Minibinder mutations against a DUF2577 family protein from Fusobacteriaceae

Target, DUF2577 family protein: MKSNKIKYKKAINDLAWLLITRNNKNWMGAITGEVVKAPPNLEVKIDPKITLKTKNIVISEEKISTYTREFKSWGNVDEIVINGEIETTSSNTEGGPGPHKHQHGIISGTLKGKGTFKLSGTNEWTDDLKVGDMVLLVPTNEHEIFYLVDKVVRADATK
Starting binder: SEERIDRLYGEVADAAEVASANLRPLIRVENEGRAAGYPPGSPEARAIERIRRHLERRVQRAMRRFIRAIEVLMRALQ

The two are predicted to dock like this:
Amino acid sequence: MKSNKIKYKKAINDLAWLLITRNNKNWMGAITGEVVKAPPNLEVKIDPKITLKTKNIVISEEKISTYTREFKSWGNVDEIVINGEIETTSSNTEGGPGPHKHQHGIISGTLKGKGTFKLSGTNEWTDDLKVGDMVLLVPTNEHEIFYLVDKVVRADATK
Amino acid sequence: SEERIDRLYGEVADAAEVASANLRPLIRVENEGRAAGYPPGSPEARAIERIRRHLERRVQRAMRRFIRAIEVLMRALQ
Repeated sequence: MKSNKIKYKKAINDLAWLLITRNNKNWMGAITGEVVKAPPNLEVKIDPKITLKTKNIVISEEKISTYTREFKSWGNVDEIVINGEIETTSSNTEGGPGPHKHQHGIISGTLKGKGTFKLSGTNEWTDDLKVGDMVLLVPTNEHEIFYLVDKVVRADATK
Repeated sequence: SEERIDRLYGEVADAAEVASANLRPLIRVENEGRAAGYPPGSPEARAIERIRRHLERRVQRAMRRFIRAIEVLMRALQ
């Protein structure tokens, strides 16, 4: 099921594209800008003579580099197909009676199976703002403060 | 809650779509008016400007609603 976040990202991008391409650049309440310095010292150029600085911009933590989140996931694997090489290990013994360890080499071919899994760890979000990124900005109630809404792309760049 | 935040994303999306829907005809009138090149102050230029101002007011209303929706979302994300 698609989340409303996907719809949101498309709608934001479409609106920003209209503002970017509009020949009349009169302010309509929201503005677009280009990142000229990346976080943490974020600077966004909105006009040839106007650059917003970090103190004038509110962004979510997700747009700051090194953002991490712990995760856990679990579920079923109805089918996994592994093609290629799988390294195996077995017990060896020292050549007499009794248990032995044998190391098997890399197995090449196709493995198929199903089961359950549990994963946990930390993921790091690496799609932070970079110099050259285009963003949509919306004024707050406080003078000279803007919300940075999202990064946007040109419509022709996504064809 | 996650459900509230997802609803707020949808509300922002809806407001942005309305803003875009109003902005497209405004942009079209602006481009066509410029291309037509009627003399300033002519009856044709004045008629086009009346249409443009009407469309601009609709866009401004839609943008205010979009900005308000963004503010609610951004506060919820903090």

Every structure and every effect on binding described here is computed, taken from a structure prediction model's own assessment of the interface, and none has been measured.

1. What happens when glycine 10 to leucine and glutamate 17 to tryptophan, both on the binder's first helix, are made together in the starting design?
Result: Computed binding stays about level, so neither mutation is kept. Gly10 only grazes the target's Asn4, and Leu10 covers it more fully. Glu17 is at the fringe of the target's Lys7 and Ala11, and Trp17 rests against both. The binder's Asp14, however, loses its salt bridge with the target's Lys7. The added contact may be offset by that lost charge pairing.

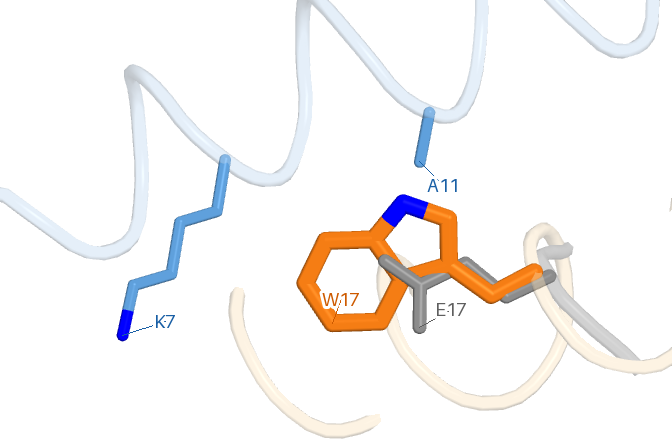
This close-up shows the binder's glutamate 17 to tryptophan, with the old side chain gray, the new one orange and the target's Lys7 and Ala11 blue. In every panel, a dashed line is a polar contact in that particular model; the discussion ignores those that don't recur across predictions.

2. What do tyrosine 9 to alanine on the first helix and methionine 74 to glutamine on the second do to the best design so far, still the starting one?
Result: The pair ranks about the same, and the best design so far is unchanged. Tyr9 lies against the target's Asn4, Lys5 and Tyr8, while Ala9 keeps only Tyr8. Gln74 stays in contact with the target's Tyr147, as Met74 was. Elsewhere, the binder's Ile67 loses the target's Pro139. Much of the tyrosine's contact seems dispensable, an inference limited by the second mutation made alongside.

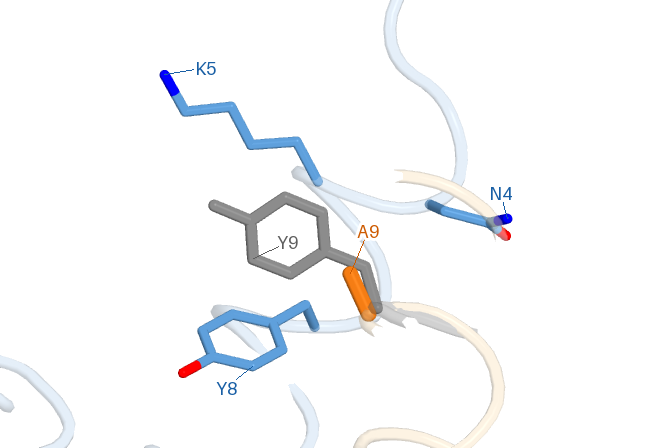
This close-up shows the binder's tyrosine 9 to alanine beside the target's Asn4, Lys5 and Tyr8.

3. How does the design respond to glycine 10 to arginine and valine 12 to isoleucine, two mutations on the first helix?
Result: Predicted affinity hardly shifts, and the starting design remains the best so far. Arg10 makes fuller contact with the target's Asn4 than Gly10 did. Ile12 stays against the target's Tyr8, where Val12 was. Farther off, the binder's Ile70 loses the target's Tyr147. Valine and isoleucine are both greasy and close in size, which probably explains why the swap at 12 is tolerated.

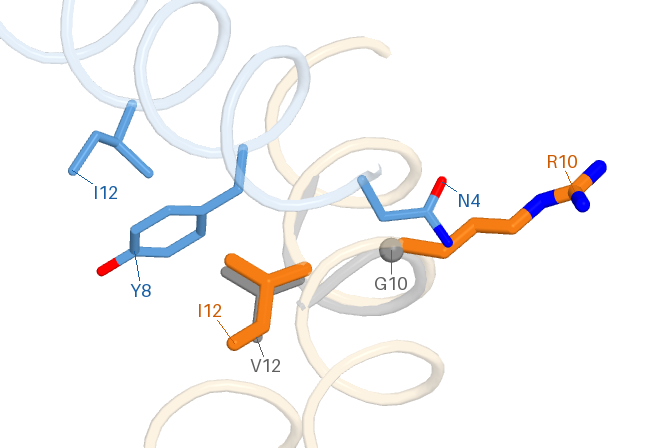
This close-up shows the binder's valine 12 to isoleucine and glycine 10 to arginine near the target's Asn4, Tyr8 and Ile12.

4. On the second helix, what follows from glutamine 60 to arginine combined with isoleucine 67 to leucine?
Result: The variant ranks level with the best design so far and is not carried forward. Gln60 only brushes the target's Met28; Arg60 covers it and its side chain hydrogen-bonds to the backbone of the target's Trp27. Leu67 keeps the target's Gly29 and Val138 but gives up Pro139, and the binder's Ile70 again loses Tyr147. The new polar contact may be balanced by the lost greasy ones.

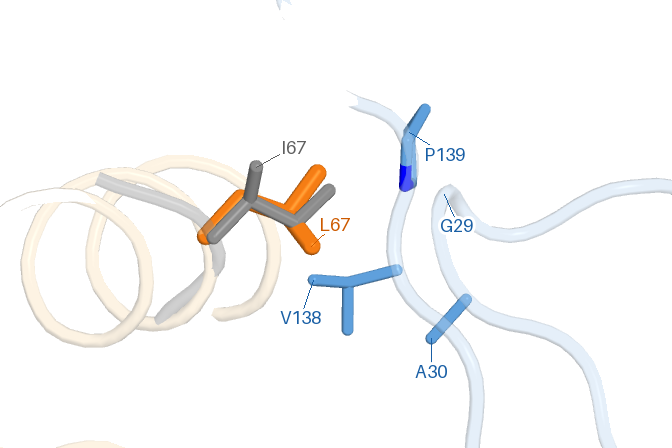
This close-up shows the binder's isoleucine 67 to leucine by the target's Gly29, Ala30, Val138 and Pro139.

5. Can the first helix take alanine 16 to leucine together with glutamate 30 to histidine?
Result: Computed binding goes down by a large margin, and both mutations are dropped. Ala16 sits against the target's Ala11. Glu30 forms a salt bridge with the target's Arg22 and a hydrogen bond with its Asn24. With the mutations in place, the model no longer settles on a placement it trusts, so there are no new contacts to read. Leucine's extra bulk beside Ala11 is one plausible cause and the loss of Glu30's negative charge another; the trial cannot separate them.

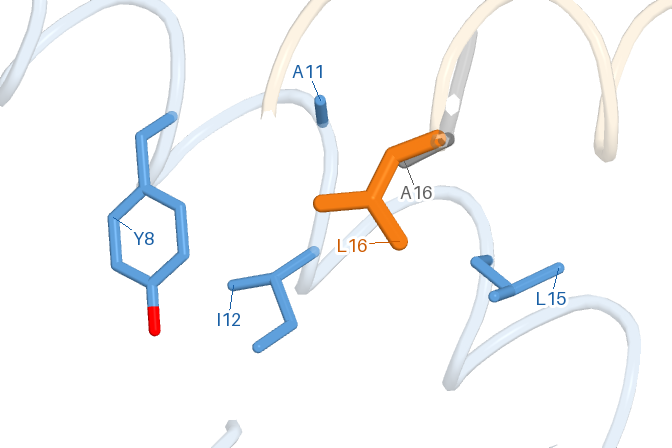
This close-up shows the binder's alanine 16 to leucine with the target's Tyr8, Ala11, Ile12 and Leu15.

6. What does isoleucine 67 to valine, on the second helix, do by itself?
Result: It is predicted to leave binding about where it was, and the starting design is still the best so far. Ile67 touches the target's Gly29, Val138 and Pro139; the shorter Val67 holds only Val138. The binder's Ile70 also loses the target's Tyr147. Keeping a greasy side chain against Val138 may be enough to hold the ranking steady.

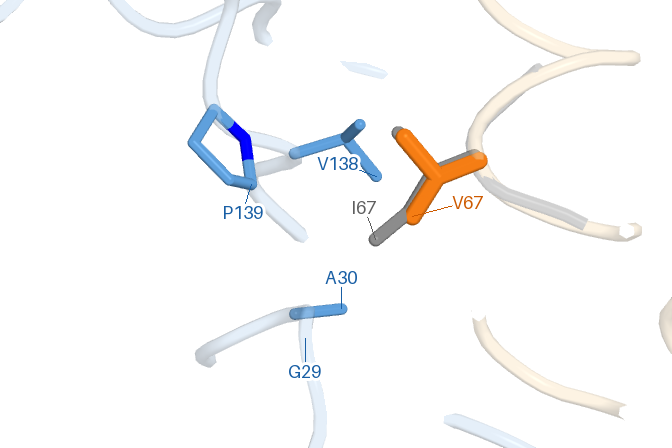
This close-up shows the binder's isoleucine 67 to valine near the target's Gly29, Ala30, Val138 and Pro139.

7. Near the start of the first helix, what is the effect of aspartate 6 to glutamate and tyrosine 9 to arginine?
Result: No real change in predicted affinity, so the best design so far stands. Asp6 bonds to the target's Asn4 through both its backbone and its side chain. Glu6 keeps the backbone hydrogen bond and a side-chain bond to Asn4's backbone, but loses the remaining hydrogen bond and close contact. Arg9 still lies against the target's Tyr8 and Lys5, though it now brings a positive charge near the positive Lys5. That repulsion may cancel whatever the arginine adds.

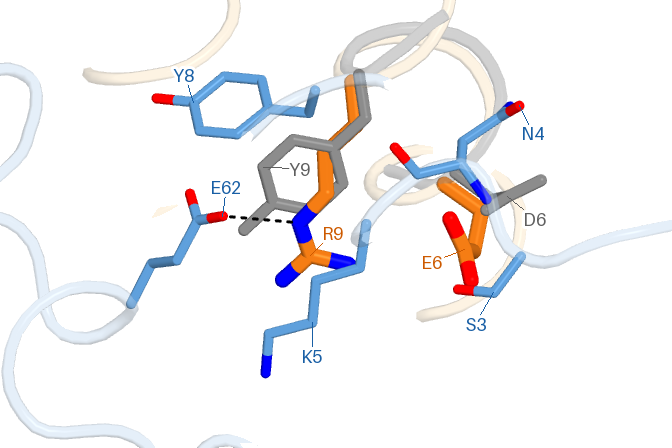
This close-up shows the binder's tyrosine 9 to arginine and aspartate 6 to glutamate around the target's Ser3, Asn4, Lys5, Tyr8 and Glu62.

8. What do valine 12 to isoleucine and aspartate 14 to glutamate do together on the first helix?
Result: The variant ranks much like the best design so far, which is retained. Ile12 again rests on the target's Tyr8, as valine does. Asp14 has a salt bridge with the target's Lys7, whereas Glu14 only skims that lysine. The binder's Ile70 and Leu73 also lose their contacts with Tyr147 and Tyr8 of the target. These losses would suggest weaker binding, yet the ranking holds, and the contacts do not explain why.

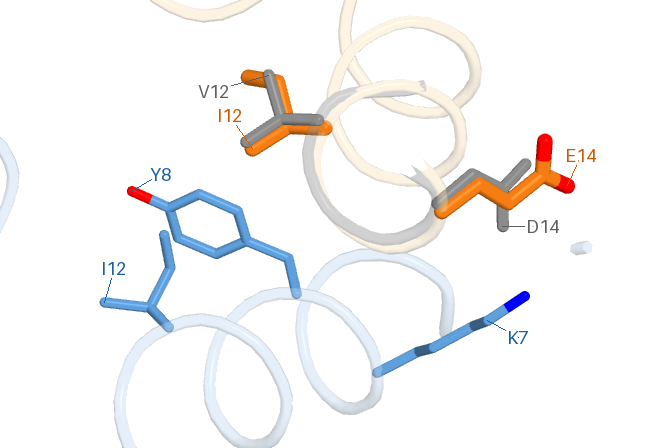
This close-up shows the binder's valine 12 to isoleucine and aspartate 14 to glutamate beside the target's Lys7, Tyr8 and Ile12.

9. What if asparagine 31 to histidine, on the first helix, is paired with isoleucine 70 to alanine, on the second?
Result: Computed binding is essentially unchanged, and neither mutation is kept. Asn31 hydrogen-bonds to the target's Asn23; His31 has no lasting contact. Ile70 lies against the target's Val138, Tyr147 and Val149, and Ala70 keeps only Val138. In exchange, the binder's Glu56 gains a salt bridge with the target's Arg22, and its Met74 reaches Val149. These gains may make up for the losses.

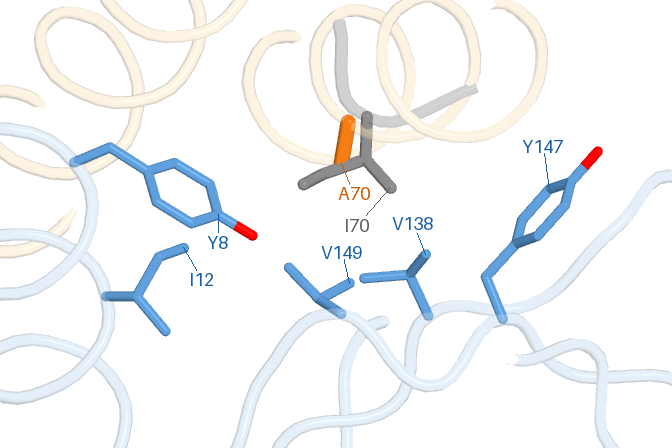
This close-up shows the binder's isoleucine 70 to alanine near the target's Tyr8, Ile12, Val138, Tyr147 and Val149.

10. How do glutamate 17 to aspartate and alanine 19 to leucine, both on the first helix, fare together?
Result: They rank about even with the best design so far and are not carried forward. Asp17, like Glu17, has only marginal contact, now with the target's Ala11 alone. Leu19 lies against the target's Leu15, just as Ala19 did. Around them, the binder's Arg34 gains a hydrogen bond to the backbone of the target's Asn23, while Asn31 loses its own bond there, Met63 leaves Leu15 and Ile67 leaves Gly29. The larger greasy side chain at 19 seems to bring no net benefit.

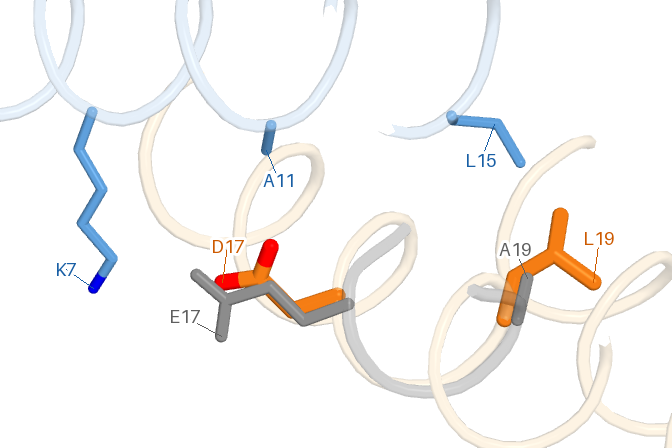
This close-up shows the binder's alanine 19 to leucine and glutamate 17 to aspartate by the target's Lys7, Ala11 and Leu15.

11. What comes of tyrosine 9 to arginine on the first helix made together with isoleucine 70 to alanine on the second?
Result: Predicted affinity rises, and both mutations are carried forward in a new best design. Arg9 keeps the target's Tyr8 but not Asn4 or Lys5, and this time no clash of like charges with Lys5 is seen. Ala70 holds Val138 and releases Tyr147 and Val149. The binder's Asp6 also reaches the target's Ser3. Direct contacts fall overall, so they do not account for the gain, and the two mutations cannot be credited separately.

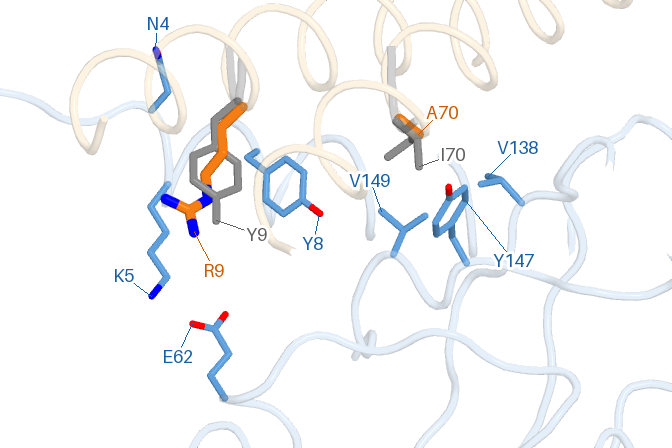
This close-up shows the binder's tyrosine 9 to arginine and isoleucine 70 to alanine with the target's Asn4, Lys5, Tyr8, Glu62, Val138, Tyr147 and Val149.

12. With Arg9 and Ala70 in place, what does arginine 7 to serine on the first helix change?
Result: Very little: the variant ranks about the same, and the best design so far keeps Arg7. Both Arg7 and Ser7 have only a marginal contact with the target's Asn4. Losing a long, positively charged side chain here costs nothing noticeable in the prediction, probably because it was contributing little to the interface.

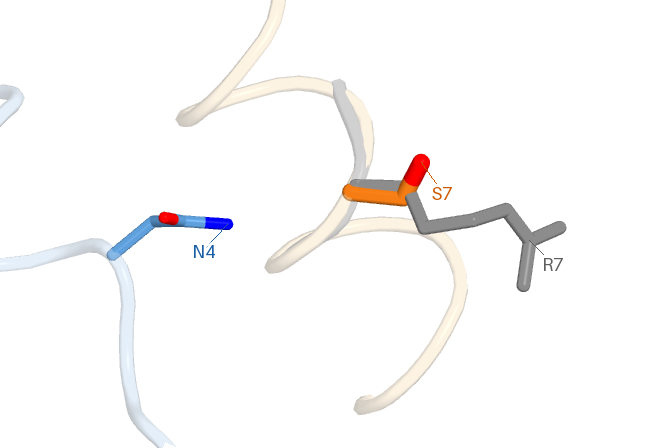
This close-up shows the binder's arginine 7 to serine beside the target's Asn4.

13. What is the outcome of valine 12 to tyrosine on the first helix with methionine 74 to arginine on the second?
Result: The pair is predicted to impair binding severely, and the best design so far is unchanged. Val12 sits against the target's Tyr8, and Met74 against its Tyr147. After the mutations the model cannot place the binder with any confidence, so the new contacts are unknown. Tyrosine is much larger than valine and may not fit, but the charge introduced at 74 could equally be at fault.

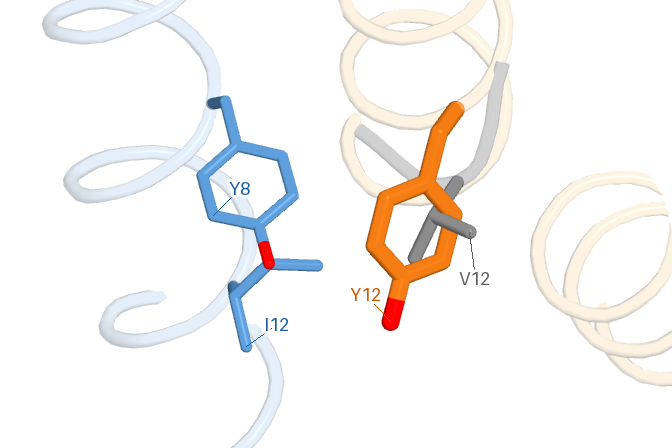
This close-up shows the binder's valine 12 to tyrosine near the target's Tyr8 and Ile12.

14. How does the design take isoleucine 27 to methionine on the first helix and isoleucine 67 to glutamate on the second?
Result: It ranks worse, and both mutations are set aside. Met27 keeps the contacts of Ile27 with the target's Leu18 and Arg22. Glu67 stays near Gly29, Val138 and Pro139, and its side chain hydrogen-bonds to the backbone of the target's Ala30. The binder's Met74 also gains Ile59, while Arg34 loses Asn23 and Ala70 loses Val138. A charged group among mostly greasy neighbors is a likely cost that one hydrogen bond does not repay, though the change at 27 was not tested apart.

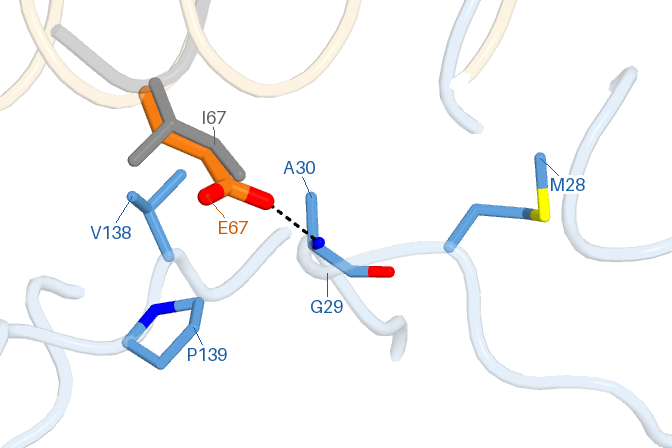
This close-up shows the binder's isoleucine 67 to glutamate around the target's Met28, Gly29, Ala30, Val138 and Pro139.

15. What do leucine 23 to methionine on the first helix and isoleucine 67 to valine on the second do for the best design so far?
Result: Computed binding goes up, and both mutations join Arg9 and Ala70 in the new best design. Met23 holds the target's Leu18 and Leu19, as Leu23 did. Val67 keeps Val138 and Pro139 and gives up Gly29. Elsewhere, the binder's Glu56 gains a hydrogen bond to the target's Asn26, and Met74 reaches Val149. Those additions may help. Valine 67 alone made little difference in the starting design, but the background has since changed, so the credit stays shared.

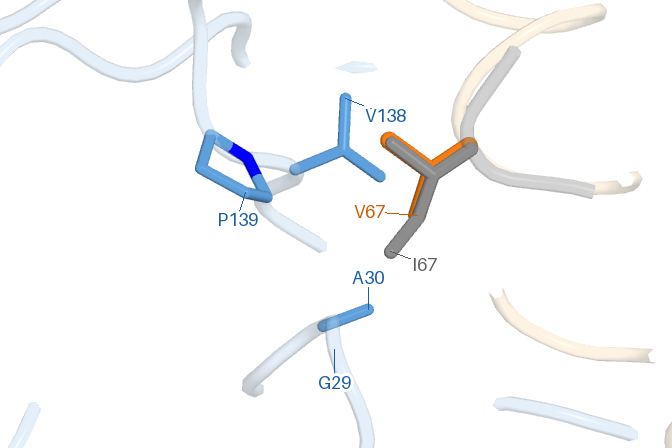
This close-up shows the binder's isoleucine 67 to valine by the target's Gly29, Ala30, Val138 and Pro139.

16. Can the design accept valine 12 to phenylalanine on the first helix and valine 67 to glutamate on the second?
Result: Predicted affinity falls steeply, and neither mutation is retained. Phe12 actually touches more of the target than Val12: Ile12 and Val149 as well as Tyr8. Glu67 gains Gly29 and a side-chain hydrogen bond to Ala30's backbone but loses Pro139. The binder's Glu56 pairs with the target's Arg22, yet Ala13 leaves Tyr8, and Asn31 and Arg34 both lose Asn23. Phenylalanine's bulk may disturb the contacts around it, with glutamate's charge a second possible cost.

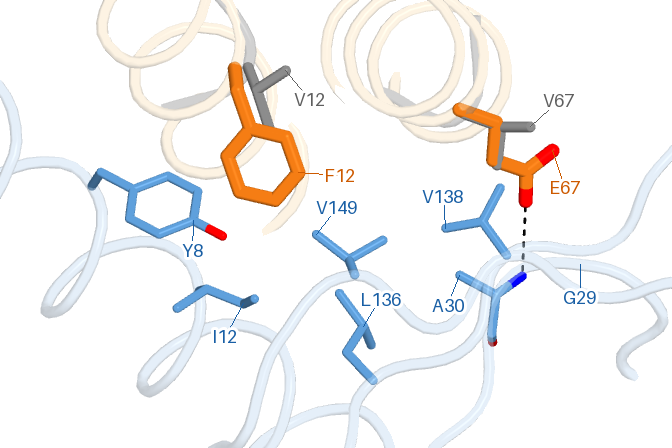
This close-up shows the binder's valine 67 to glutamate and valine 12 to phenylalanine with the target's Tyr8, Ile12, Gly29, Ala30, Leu136, Val138 and Val149.

17. What follows from glutamate 17 to aspartate on the first helix and leucine 73 to phenylalanine on the second?
Result: The variant ranks far worse and is discarded. Asp17 now lies close to the target's Asp14, which is also negative. Phe73 stays against the target's Tyr8, as Leu73 did. The binder's Arg9 gains Asn4 and Lys5, and Ala16 gains Leu15, but Phe66 loses Val138 and Val67 loses Pro139. Repulsion between the two aspartates may contribute. Still, aspartate 17 was tolerated in an earlier pairing, so the larger ring at 73 is also suspect.

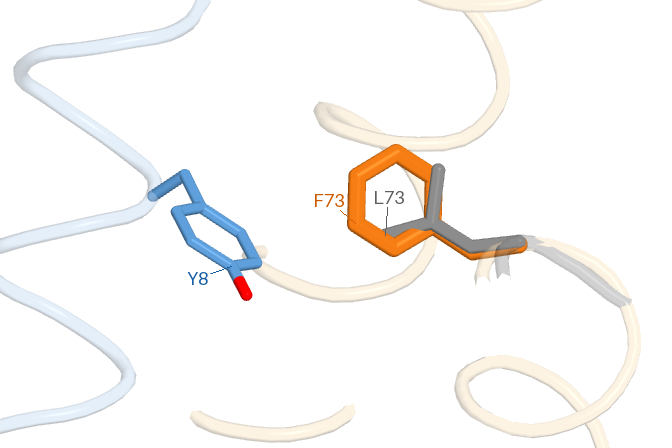
This close-up shows the binder's leucine 73 to phenylalanine against the target's Tyr8.

18. What happens with arginine 9 to methionine on the first helix and glutamate 56 to arginine on the second?
Result: Computed binding drops sharply, and the best design so far keeps Arg9 and Glu56. Met9 touches the target's Lys5 as well as Tyr8. Arg56 trades a hydrogen bond with the target's Asn26 for contact with Trp27, and sits near the positively charged Arg22. The binder's Ala16, Leu26 and Val59 gain contacts, but Ile27 loses Leu18, Glu30 loses its bond to Asn24 and Asn31 its bond to Asn23. Like charges at 56 are a probable cost, though the mutation at 9 may share the blame.

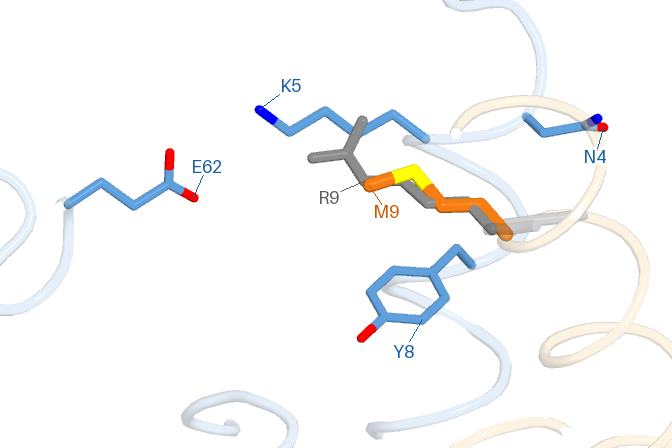
This close-up shows the binder's arginine 9 to methionine near the target's Asn4, Lys5, Tyr8 and Glu62.

19. What does glutamate 71 to glutamine, a single mutation on the second helix, do?
Result: It is predicted to improve binding, and it is carried forward. In the best design so far, Glu71 rests against the target's Tyr147. Gln71 keeps that contact and adds a side-chain hydrogen bond to the backbone of the target's Pro139. Nearby, the binder's Val67 regains Gly29, while Met63 loses Ala30. Glutamine is similar in size but uncharged, which may suit this spot better. As the only mutation here, it can take the credit for the predicted gain.

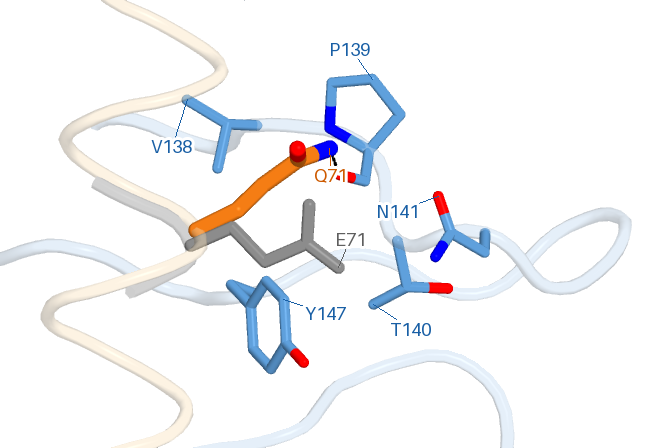
This close-up shows the binder's glutamate 71 to glutamine by the target's Val138, Pro139, Thr140, Asn141 and Tyr147.

The best design overall is this last one, with Arg9, Met23, Val67, Ala70 and Gln71. It ranks far better than the starting design, and the model is confident of its predicted interface.

Final binder: SEERIDRLRGEVADAAEVASANMRPLIRVENEGRAAGYPPGSPEARAIERIRRHLERRVQRAMRRFVRAAQVLMRALQ

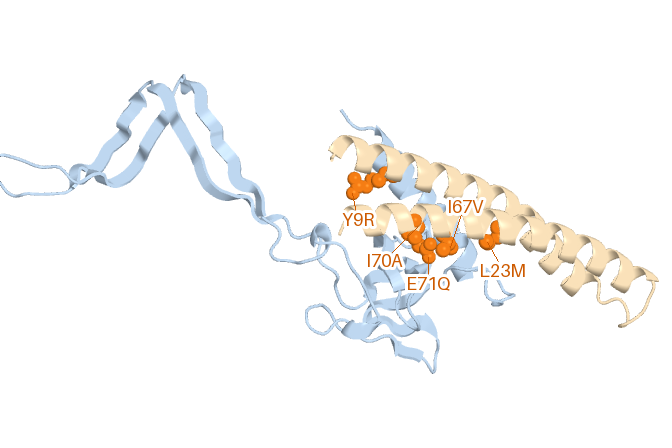
The whole final complex is shown with the target pale blue, the binder pale orange and the side chains that differ from the start as orange spheres.

What does this target want from a binder? The predictions favor a greasy center with polar contacts around it. On the first helix, small or medium greasy side chains suit positions 12, 16, 19, 23 and 27, facing the target's Tyr8, Ala11, Leu15, Leu18 and Leu19. Valine or isoleucine works at 12, while both aromatic replacements there came with large predicted losses, each alongside another mutation. Alanine is the safer choice at 16, though leucine was never tried there alone.

On the second helix, Met63, Phe66, Val67, Ala70, Leu73 and Met74 cover the target's Met28, Leu136, Val138, Tyr147 and Tyr8. Position 67 favors a greasy side chain; glutamate ranked worse in both of its pairings despite a new hydrogen bond. Alanine is enough at 70.

Around this center, charge should match. Asp14 pairs with the target's Lys7 and Glu30 with its Arg22, while Asp6 and Asn31 bond to Asn4 and Asn23. Some of these contacts can weaken without a predicted loss, so no single one looks essential. In the final model, Arg9 pairs with the target's Glu62. Glutamine at 71 has the clearest support, since it was tested alone.

The predictions advise against extra bulk at 12, and probably at 16 and 73, against a negative charge at 67, and against a positive one at 56, close to the target's Arg22. Added contact is not a reliable guide by itself: several variants that gained contacts ranked no better, or far worse.